A nanobody against ABHD11

The target is sn-1-specific diacylglycerol lipase ABHD11 from Trichonephila inaurata madagascariensis, possibly a single domain of it: MIILWIANISFSQLFFAPMKLAYKVFEPVNGSNTRLSPLIFLHGIALSKEYWGNIPQIIANNTGRKAYVPDTRNHGESFWSEEFNDQLLMEDLFCFMDDIKAPKAVLIGHSMGGFIACKATLTAVRNS

The starting binder is a nanobody (VHH) of 121 residues: EVQLVESGGGLVQAGGSLRLSCAASGRTSSIYRMGWFRQAPGKERTFVARIRWSDGSTYYADSVKGRFTISRDNAKNTVYLQMNSLKPEDTAIYYCAALTVISYYGLQTYWGQGTQVTVSS

Here is the predicted structure of the unmutated complex.
Amino acid sequence: MIILWIANISFSQLFFAPMKLAYKVFEPVNGSNTRLSPLIFLHGIALSKEYWGNIPQIIANNTGRKAYVPDTRNHGESFWSEEFNDQLLMEDLFCFMDDIKAPKAVLIGHSMGGFIACKATLTAVRNS
Amino acid sequence: EVQLVESGGGLVQAGGSLRLSCAASGRTSSIYRMGWFRQAPGKERTFVARIRWSDGSTYYADSVKGRFTISRDNAKNTVYLQMNSLKPEDTAIYYCAALTVISYYGLQTYWGQGTQVTVSS
């Protein structure tokens, strides 16, 4: 099942992750609009930040939003942990948002990444 | 289900070399990556090196970069760790690990039994 999830979320509660996620940043070619929240792209299971190809650059350019493309735990260049579940994946995302100083973000998720984005959105709404 | 069997551990003098092997069997088609961890006496198990199964890309802990090389033999479902310029600090039990896709949302790490590497000065 392939799930695409797009949501603009706001979250302020801190979570701890054991290690920081590896990520890539795409800046809009005409400069970032700092009034706009960033984009965060979340790949599916057994994929990595490279899954997205040039899509984050294209969307950053067309929106004026900075795009962040992390590797989730156990994927790409991010850490390898025996602990792997939906709660931890969501907590890693919230920690990532705090690390990049983004209290709000537009989440773009594919498959597993869409599930993470959905869970984060529901959690942020519940806690607001 | 994936089973992992390590071999190649032993006693070696500082500056020497060893090559560890890990043969995977069972549901090897589900393997996303394989790698090596090590556990020194009285310490937690720590990451050493990994290789992604699909394209062979590698990643190393800083403490072993330039000295250790991870590689694979696709035909044998086997991963190797070539350890050169060994130091007493490399003394540990070395564990092979396989990270596998077990479901739509699930990854599982499988472990070998470990092989002892002892580096004497």
């Amino acid at each position: 099942m392939i799930i695409l999830w797009i949501a603009n979320i706001s979250f302020s509660q801190l979570f701890f992750a054991p290690m920081k996620l590896a990520y890539k940043v795409f800046e809009p070619v005409n400069g970032s609009n700092t009034r706009l929240s960033p984009l965060i792209f979340l790949h599916g299971i057994a994929l990595s930040k490279e899954y997205w190809g040039n899509i984050p650059q294209i969307i950053a350019n067309n929106t004026g939003r900075k795009a962040y493309v992390p590797d989730t735990r156990n994927h790409g260049e991010s850490f390898w942990s025996e602990e792997f579940n939906d709660q931890l994946l969501m907590e890693d995302l919230f920690c990532f948002m705090d690390d990049i100083k983004a209290p709000k973000a537009v989440l773009i998720g594919h498959s597993m990444g869409g599930f993470i984005a959905c869970k984060a959105t529901l959690t942020a709404v519940r806690n607001s | 289900e994936v089973q992992l069997v390590e071999s190649g551990g032993g006693l070696v003098q500082a500056g020497g070399s060893l090559r560890l092997s890990c043969a995977a069997s069972g549901r090897t088609s589900s393997i996303y990556r394989m790698g090596w961890f090590r556990q020194a006496p009285g310490k937690e198990r720590t990451f050493v090196a990994r290789i992604r199964w699909s394209d062979g890309s590698t990643y190393y802990a800083d403490s072993v970069k330039g000295r250790f090389t991870i590689s694979r033999d696709n035909a044998k479902n086997t991963v190797y760790l070539q350890m050169n310029s060994l130091k007493p600090e490399d003394t540990a039990i070395y564990y092979c690990a396989a990270l596998t896709v077990i479901s739509y949302y699930g990854l599982q790490t499988y472990w070998g039994q470990g092989t002892q590497v002892t580096v004497s000065s």

Numbering is sequential along each chain and follows no antibody scheme. All structures and outcomes here are computed predictions, and none comes from an assay.

The site lies mainly on target loops, spanning Ile45 to Ser48, Asn74 to Glu77, and Trp80 to Phe84. At the outset, binder residues Arg33, Phe37, Arg50, Ala97, Leu99 and Thr109 surround the target's Trp80, while binder Tyr32 lies against target Ala46 and His75. At each step, a script makes replacements in the incumbent, the best design so far.

Step 1. Swap in p.Tyr32Val/p.Leu107Phe and the binder is predicted to end up far weaker. In CDR1, Tyr32 packs against target Ala46 and His75 and hydrogen-bonds to the backbone of Leu47 and Gly76, whereas the short valine only grazes Ala46. In CDR3, Phe107 keeps the leucine's contacts with target Ile45, His75 and Phe84 and adds Asn74. Losing the tyrosine is the likelier cause, though neither replacement is tested alone.

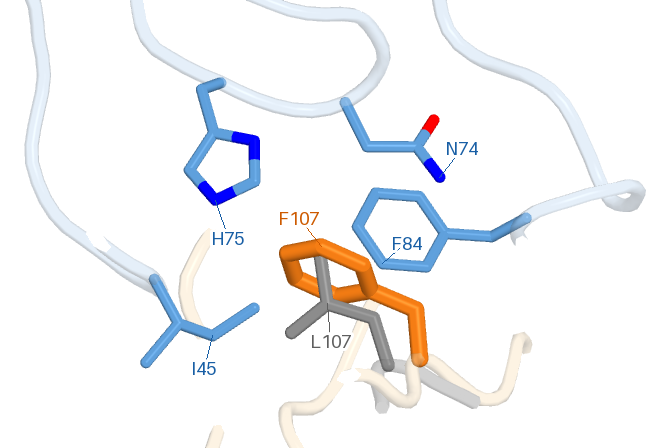
Position 107 in p.Leu107Phe, with the old side chain gray, the new one orange, and target Ile45, Asn74, His75 and Phe84 blue. Throughout, dashed lines are the polar contacts of just the one model drawn; a bond that most other predictions lack is treated as absent in the text.

Step 2. For p.Gly35Asn/p.Arg50Ile, predicted binding is much lower. The complex cannot be modelled reliably, so the new contacts are unknown. In the incumbent, Arg50 of CDR2 hydrogen-bonds to the target's Gly76 backbone and lies against Trp80, which Gly35 of CDR1 just reaches. An isoleucine side chain cannot make that bond, and asparagine may crowd the tryptophan.

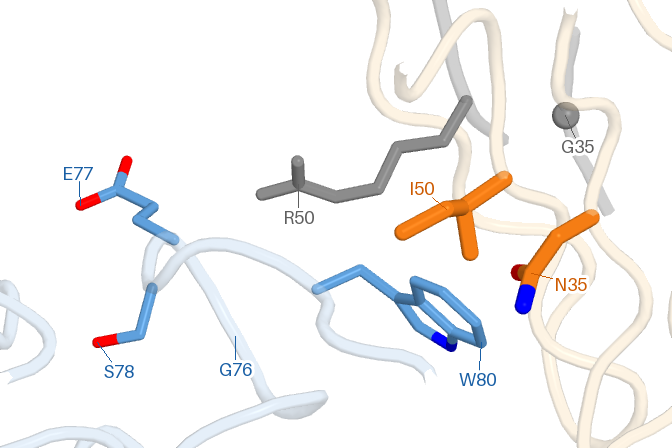
The replacements p.Gly35Asn/p.Arg50Ile, with target Gly76, Glu77, Ser78 and Trp80.

Step 3. Placed in the incumbent, p.Met34Val/p.Gly35Ser shifts predicted binding sharply for the worse. Both original CDR1 residues only brush target Trp80, and the variant again has no dependable binding geometry. Position 34 usually faces a nanobody's core, so disturbed internal packing is as plausible as crowding at position 35.

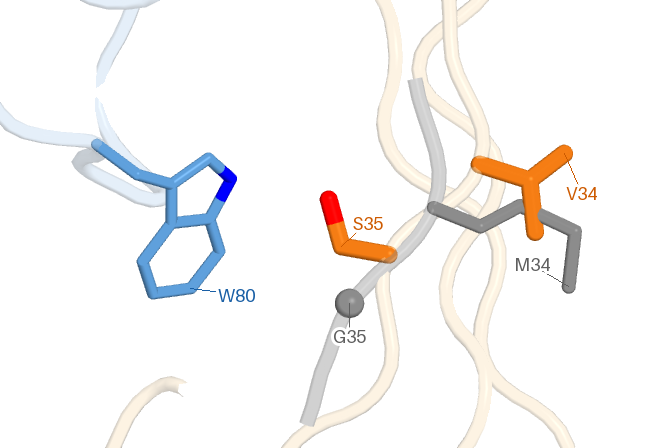
The replacements p.Met34Val/p.Gly35Ser, with target Trp80.

Step 4. In the p.Ala98Phe/p.Tyr105Phe variant, the binder's modelled hold is weaker. Both positions lie in CDR3. Phe105 retains the tyrosine's packing on target Met112 and Phe115 and adds Asp86 and Ile116, while Phe98 loses the alanine's marginal contact with Trp80. The wider packing does not account for a loss, but a bulky ring at the base of the loop may fit poorly.

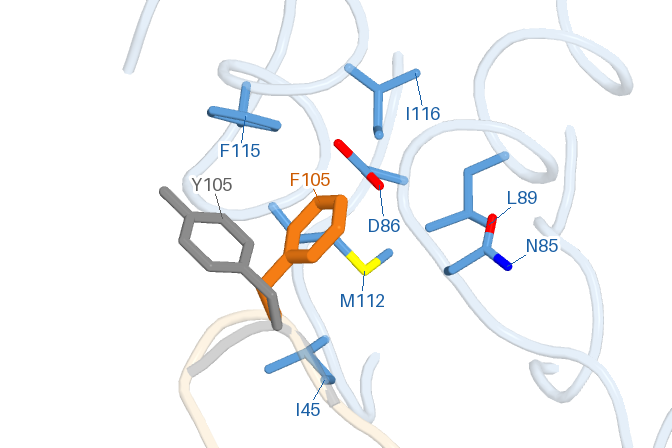
The replacement p.Tyr105Phe, with target Ile45, Asp86, Met112, Phe115 and Ile116 among the residues drawn.

Step 5. With p.Tyr104Glu/p.Gly106Lys installed, the design is predicted to be a superior binder, and it becomes the incumbent. In CDR3, Tyr104 packs on target Met1 and hydrogen-bonds to its backbone and to Ser111; Glu104 merely skims Ile45 and Met112. Gly106 hardly reaches target Ile45 and Phe84, but Lys106 hydrogen-bonds to the Phe84 backbone. That bond may anchor the loop, although the credit belongs to the pair.

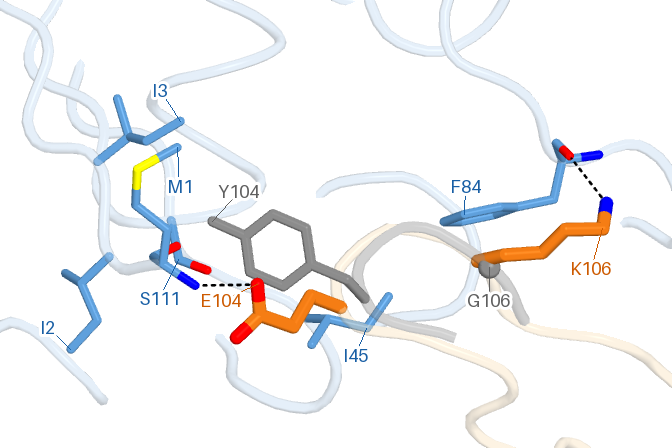
The replacements p.Tyr104Glu/p.Gly106Lys, with target Met1, Ile2, Ile3, Ile45, Phe84 and Ser111.

Step 6. The likely reading of p.Val101Leu/p.Thr109Leu is a loss in predicted affinity. In CDR3, Leu101 packs on target Ile45, which the valine only grazes. Leu109 spreads across target Trp80, Ser81 and Glu82 but gives up the threonine's hydrogen bond to Trp80. In this setting, the added nonpolar contact may not repay the lost bond.

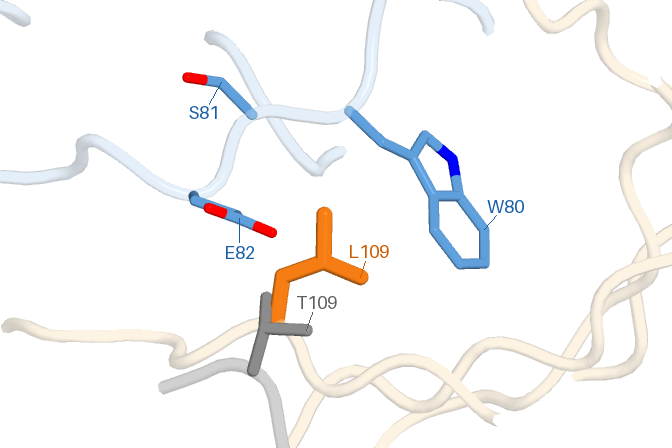
The replacement p.Thr109Leu, with target Trp80, Ser81 and Glu82.

Step 7. Introduce p.Arg33Met/p.Val101Leu/p.Thr109Leu and the computed result is a far weaker binder. The leucines pack much as before. In CDR1, Met33 touches target Gly76 and Trp80 but lacks the arginine's hydrogen bond to the Gly76 backbone. Binder Arg52 gains a bond to target Ser48, while binder Trp111 loses its packing on Glu82. Only the methionine distinguishes this variant from step 6, so it appears costly in this background.

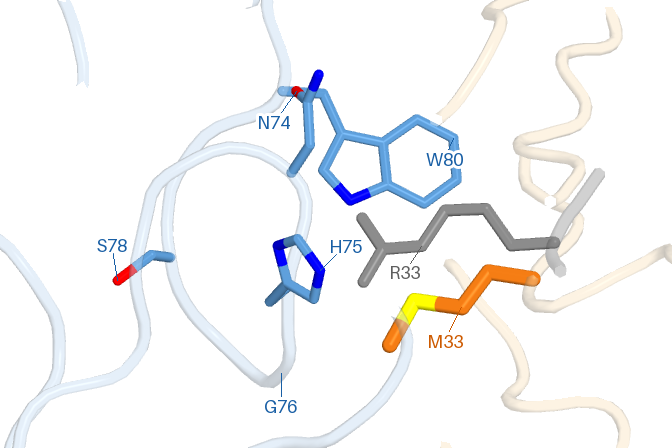
The replacement p.Arg33Met, with target Asn74, His75, Gly76, Ser78 and Trp80.

Step 8. For p.Arg52Ile/p.Thr109Leu, predicted binding is about steady, and the incumbent stays. Arg52 of CDR2 has only a faint contact with target Ser48, and the isoleucine has no lasting one. Leu109 again trades a hydrogen bond for broader packing, and binder Tyr59 settles against target Glu77. Gains and losses may roughly cancel.

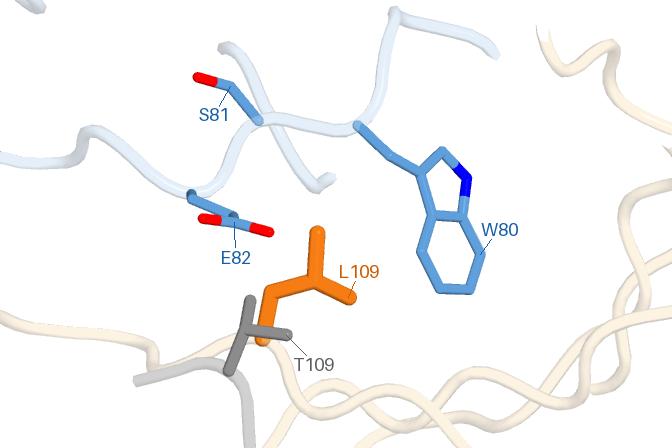
Position 109 in p.Thr109Leu, shown with target Trp80, Ser81 and Glu82.

Step 9. Set into the incumbent, p.Arg33Met/p.Val101Leu moves computed binding strongly in the unfavorable direction. Met33 keeps the packing on target Trp80 but not the bond to Gly76. Leu101 meets target Ile45 and binder Tyr59 meets Glu77, evidently without making up the deficit. Retaining Thr109 therefore does not rescue the combination of step 7.

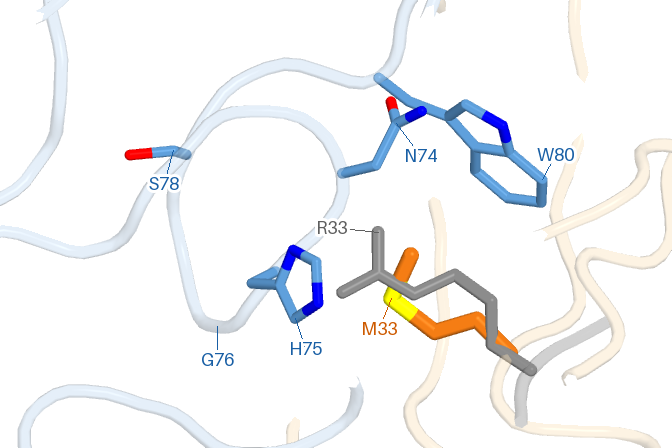
Position 33 in p.Arg33Met, shown with target Asn74, His75, Gly76, Ser78 and Trp80.

Step 10. In the p.Tyr32Leu/p.Arg52Leu/p.Thr109Val variant, the predicted hold is much weaker, and no trustworthy arrangement of the complex emerges. The replacements remove the ring that covers target Ala46 and His75, the light contact with Ser48, and the hydroxyl that bonds to Trp80. Step 8 tolerates nonpolar residues at both 52 and 109, so suspicion falls mainly on the loss of Tyr32.

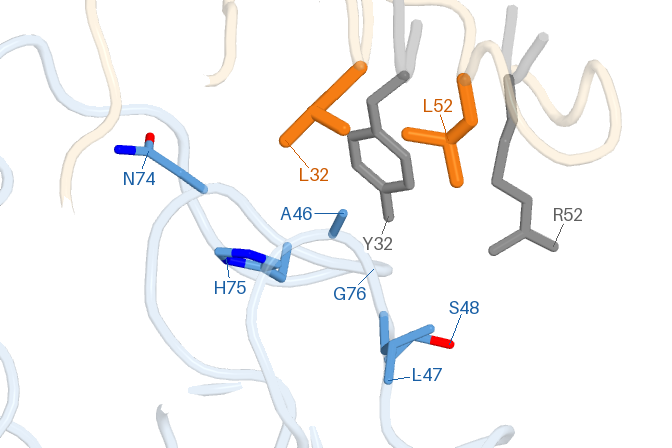
The replacements p.Tyr32Leu/p.Arg52Leu, with target Ala46, Leu47, Ser48, Asn74, His75 and Gly76.

Step 11. With p.Thr100Val/p.Thr109Leu installed, the design is expected to be a roughly equivalent binder and is not kept. Neither threonine nor valine at CDR3 position 100 holds a contact with the target, and Leu109 covers Trp80 to Glu82 as before. Nearby changes seem to offset each other: binder Leu107 gains a backbone hydrogen bond to Asn74 but leaves Ile45, while Lys106 packs on Phe84 and Tyr32 leaves His75.

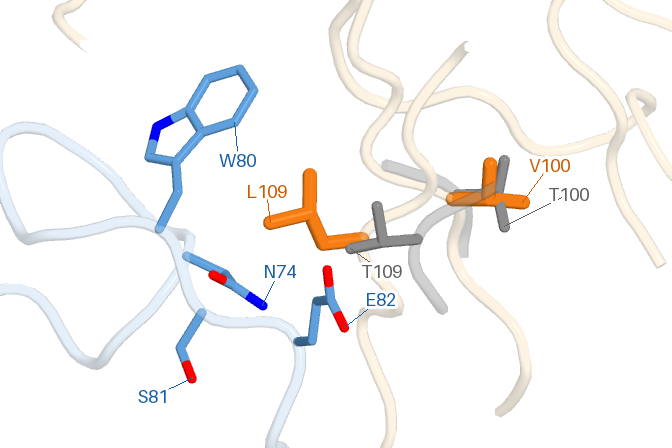
The replacements p.Thr100Val/p.Thr109Leu, with target Asn74, Trp80, Ser81 and Glu82.

Step 12. For p.Arg33Met/p.Ile102Val, the forecast is a probable loss in affinity. Position 102 of CDR3 makes no stable target contact with either side chain, and Met33 again keeps Trp80 while forfeiting the bond to Gly76. Target Glu82 gains a salt bridge to binder Arg45 but loses its hydrogen bond to binder Trp111. Either missing bond could contribute.

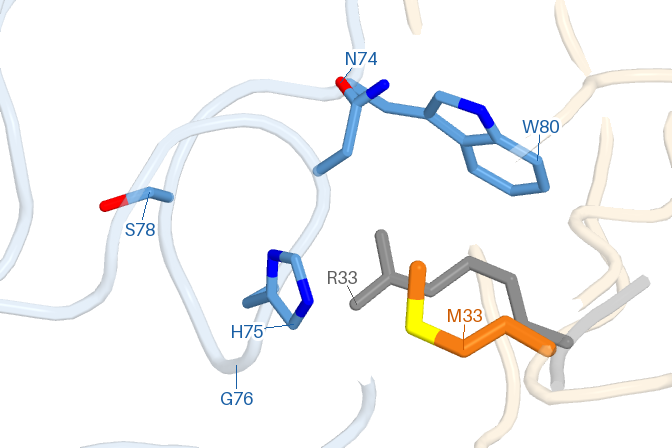
The p.Arg33Met replacement, drawn with target Asn74, His75, Gly76, Ser78 and Trp80.

Step 13. Swap in p.Tyr32Phe/p.Gly35Leu and the binder comes out weaker by prediction. Phe32 preserves the ring's packing on target Ala46 and His75. Leu35 makes no lasting contact, and binder residues Arg33, Arg50 and Ala97 lose their packing on target Trp80, although Trp111 gains some. This suggests that bulk in place of the glycine disturbs the tryptophan's pocket, though the missing tyrosine hydroxyl may also matter.

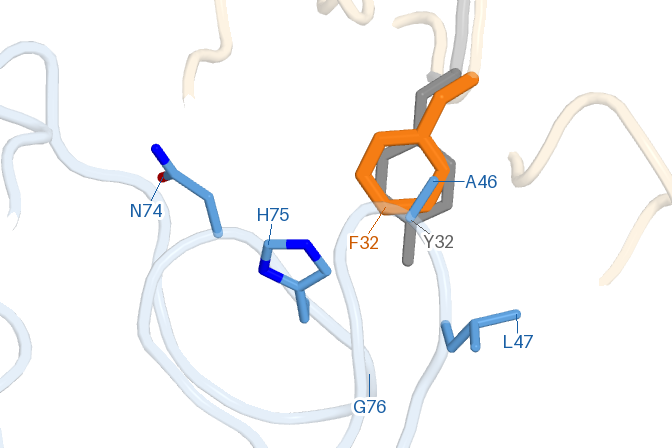
The replacement p.Tyr32Phe, with target Ala46, Leu47, Asn74, His75 and Gly76.

Step 14. For p.Arg52Ile/p.Thr100Val, predicted binding is higher, and both replacements pass into the new incumbent. The arginine's faint contact with target Ser48 disappears, and neither new side chain touches the target steadily. Elsewhere, binder Tyr59 now packs on Glu77, and Thr109 on Glu82. Direct contacts do not explain the gain, which may come from a change in how the loops sit.

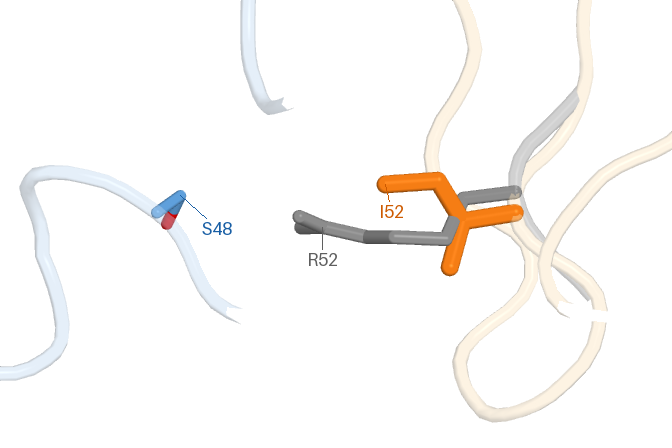
The replacement p.Arg52Ile, with target Ser48.

Step 15. Added to this incumbent, p.Arg33Met/p.Val101Leu shifts predicted binding unfavorably. Arg33 here packs on target Asn74 and Trp80 and bonds to the Gly76 backbone, whereas methionine retains only Trp80. Leu101 packs on Ile45 and binder Tyr32 bonds to the Leu47 backbone, but Thr109 slips from Glu82. The arginine's contacts again appear inadequately replaced.

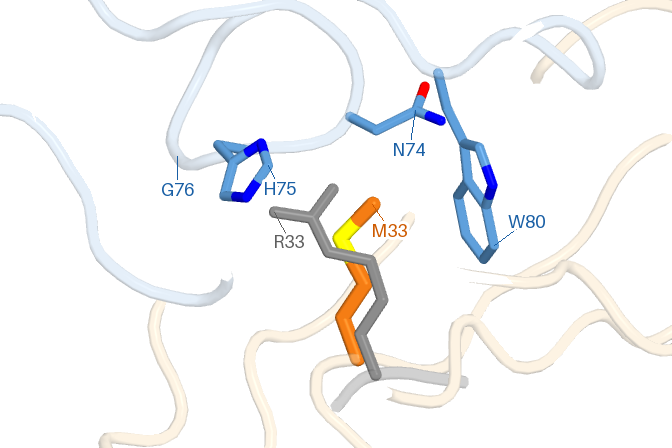
The replacement p.Arg33Met, with target Asn74, His75, Gly76 and Trp80.

Step 16. In the p.Tyr59Phe/p.Leu107Ile variant, the computed hold is weaker. Phe59 of CDR2 still packs on target Glu77, and Ile107 still meets Ile45, His75 and Phe84. Binder Tyr32 gains a bond to the Gly76 backbone, while Thr109 loses Glu82. These contacts offer no clear explanation, though the missing hydroxyl or the different branching could matter.

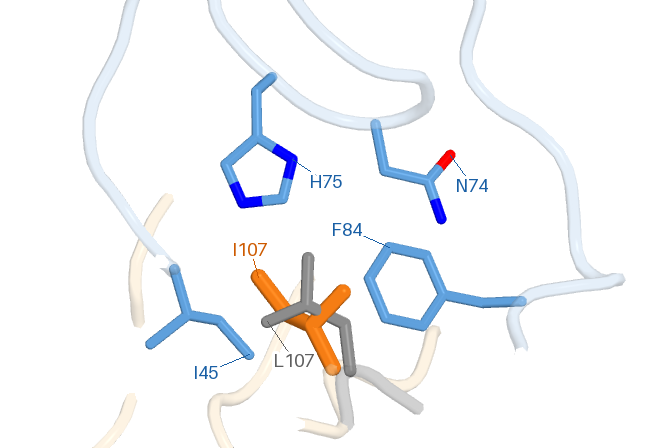
The replacement p.Leu107Ile, with target Ile45, Asn74, His75 and Phe84.

Step 17. With p.Arg33Met/p.Val101Leu/p.Thr109Leu installed, the model indicates a superior binder, which becomes the incumbent. Met33 packs on target His75 and Trp80, and Leu101 on Ile45, while Leu109 covers Trp80, Ser81 and Glu82. The hydrogen bonds of Arg33 and Thr109 are gone, but binder Tyr32 now bonds to the backbone of both Leu47 and Gly76, perhaps compensating. Some packing is lost, including that of binder Leu107 on target Phe84. Comparison with step 15 shows that Leu109 tips the balance here. Yet the same replacements fare very poorly in step 7, so their value appears to depend on Ile52, Val100 or both.

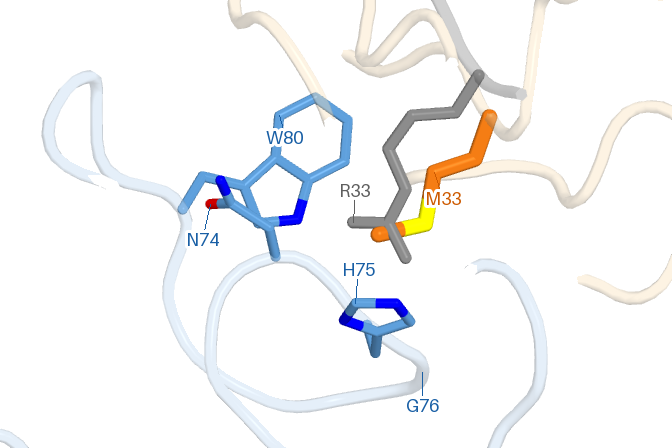
Position 33 in p.Arg33Met, drawn with target Asn74, His75, Gly76 and Trp80.

Step 18. The likely reading of p.Tyr59Gly/p.Leu99Arg/p.Leu107Phe is a large loss in predicted affinity, with no reliable placement of the binder. Glycine removes the ring resting on target Glu77. Arginine puts a charge where Leu99 of CDR3 packs on Asn74 and Trp80, and phenylalanine enlarges the residue fitted against Ile45, Asn74 and His75. Any of these could be responsible.

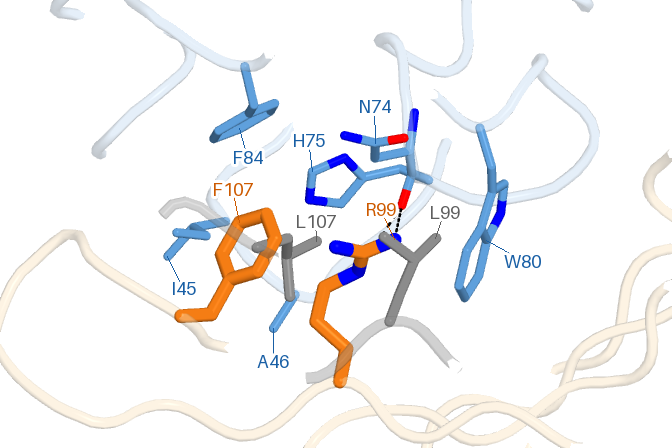
The replacements p.Leu99Arg/p.Leu107Phe, with target Ile45, Ala46, Asn74, His75, Trp80 and Phe84.

The best design overall is that of step 17, carrying p.Arg33Met/p.Arg52Ile/p.Thr100Val/p.Val101Leu/p.Tyr104Glu/p.Gly106Lys/p.Thr109Leu. It is predicted to bind far better than the starting nanobody, and its interface is modelled with confidence.

Its sequence is: EVQLVESGGGLVQAGGSLRLSCAASGRTSSIYMMGWFRQAPGKERTFVARIIWSDGSTYYADSVKGRFTISRDNAKNTVYLQMNSLKPEDTAIYYCAALVLISEYKLQLYWGQGTQVTVSS

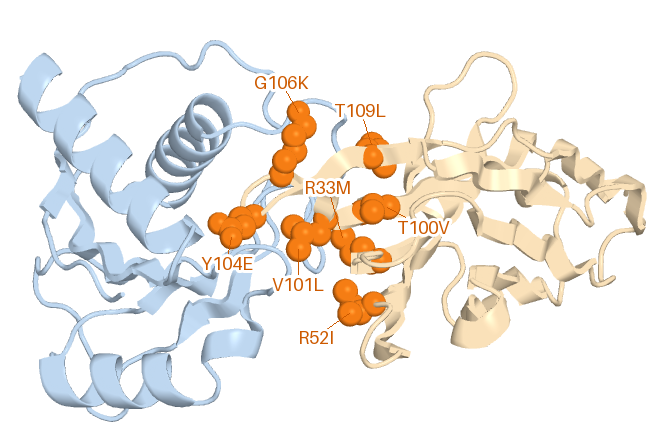
The whole final complex, with the target pale blue, the binder pale orange, and side chains that differ from the start as orange spheres.

The predictions favor a binder that surrounds the target's Trp80 with largely nonpolar surface, supplied here by Met33, Phe37, Ala97, Leu99, Leu109 and the long side chain of Arg50. They also favor hydrogen bonds to the target's loop backbone, from Tyr32 to Leu47 and Gly76 and from Arg50 to Gly76. Leucines at binder positions 101 and 107 suit target Ile45, the latter also meeting Asn74 and His75. At the acidic edge, binder Tyr59 rests on Glu77 and Trp111 bonds to Glu82. The pairs Glu104 with Lys106 and Ile52 with Val100 are favored too, although they make no prominent final contacts.

The predictions disfavor an aliphatic residue at binder position 32, any of the side chains tried at 35, and replacement of Arg50, Tyr59, Leu99 or Leu107, though each is tested only alongside other changes. Met33, Leu101 and Leu109 are favored only as a set, with Ile52 and Val100 already present. In the other settings tried, the predictions prefer to keep Arg33 and its bond to the target's Gly76.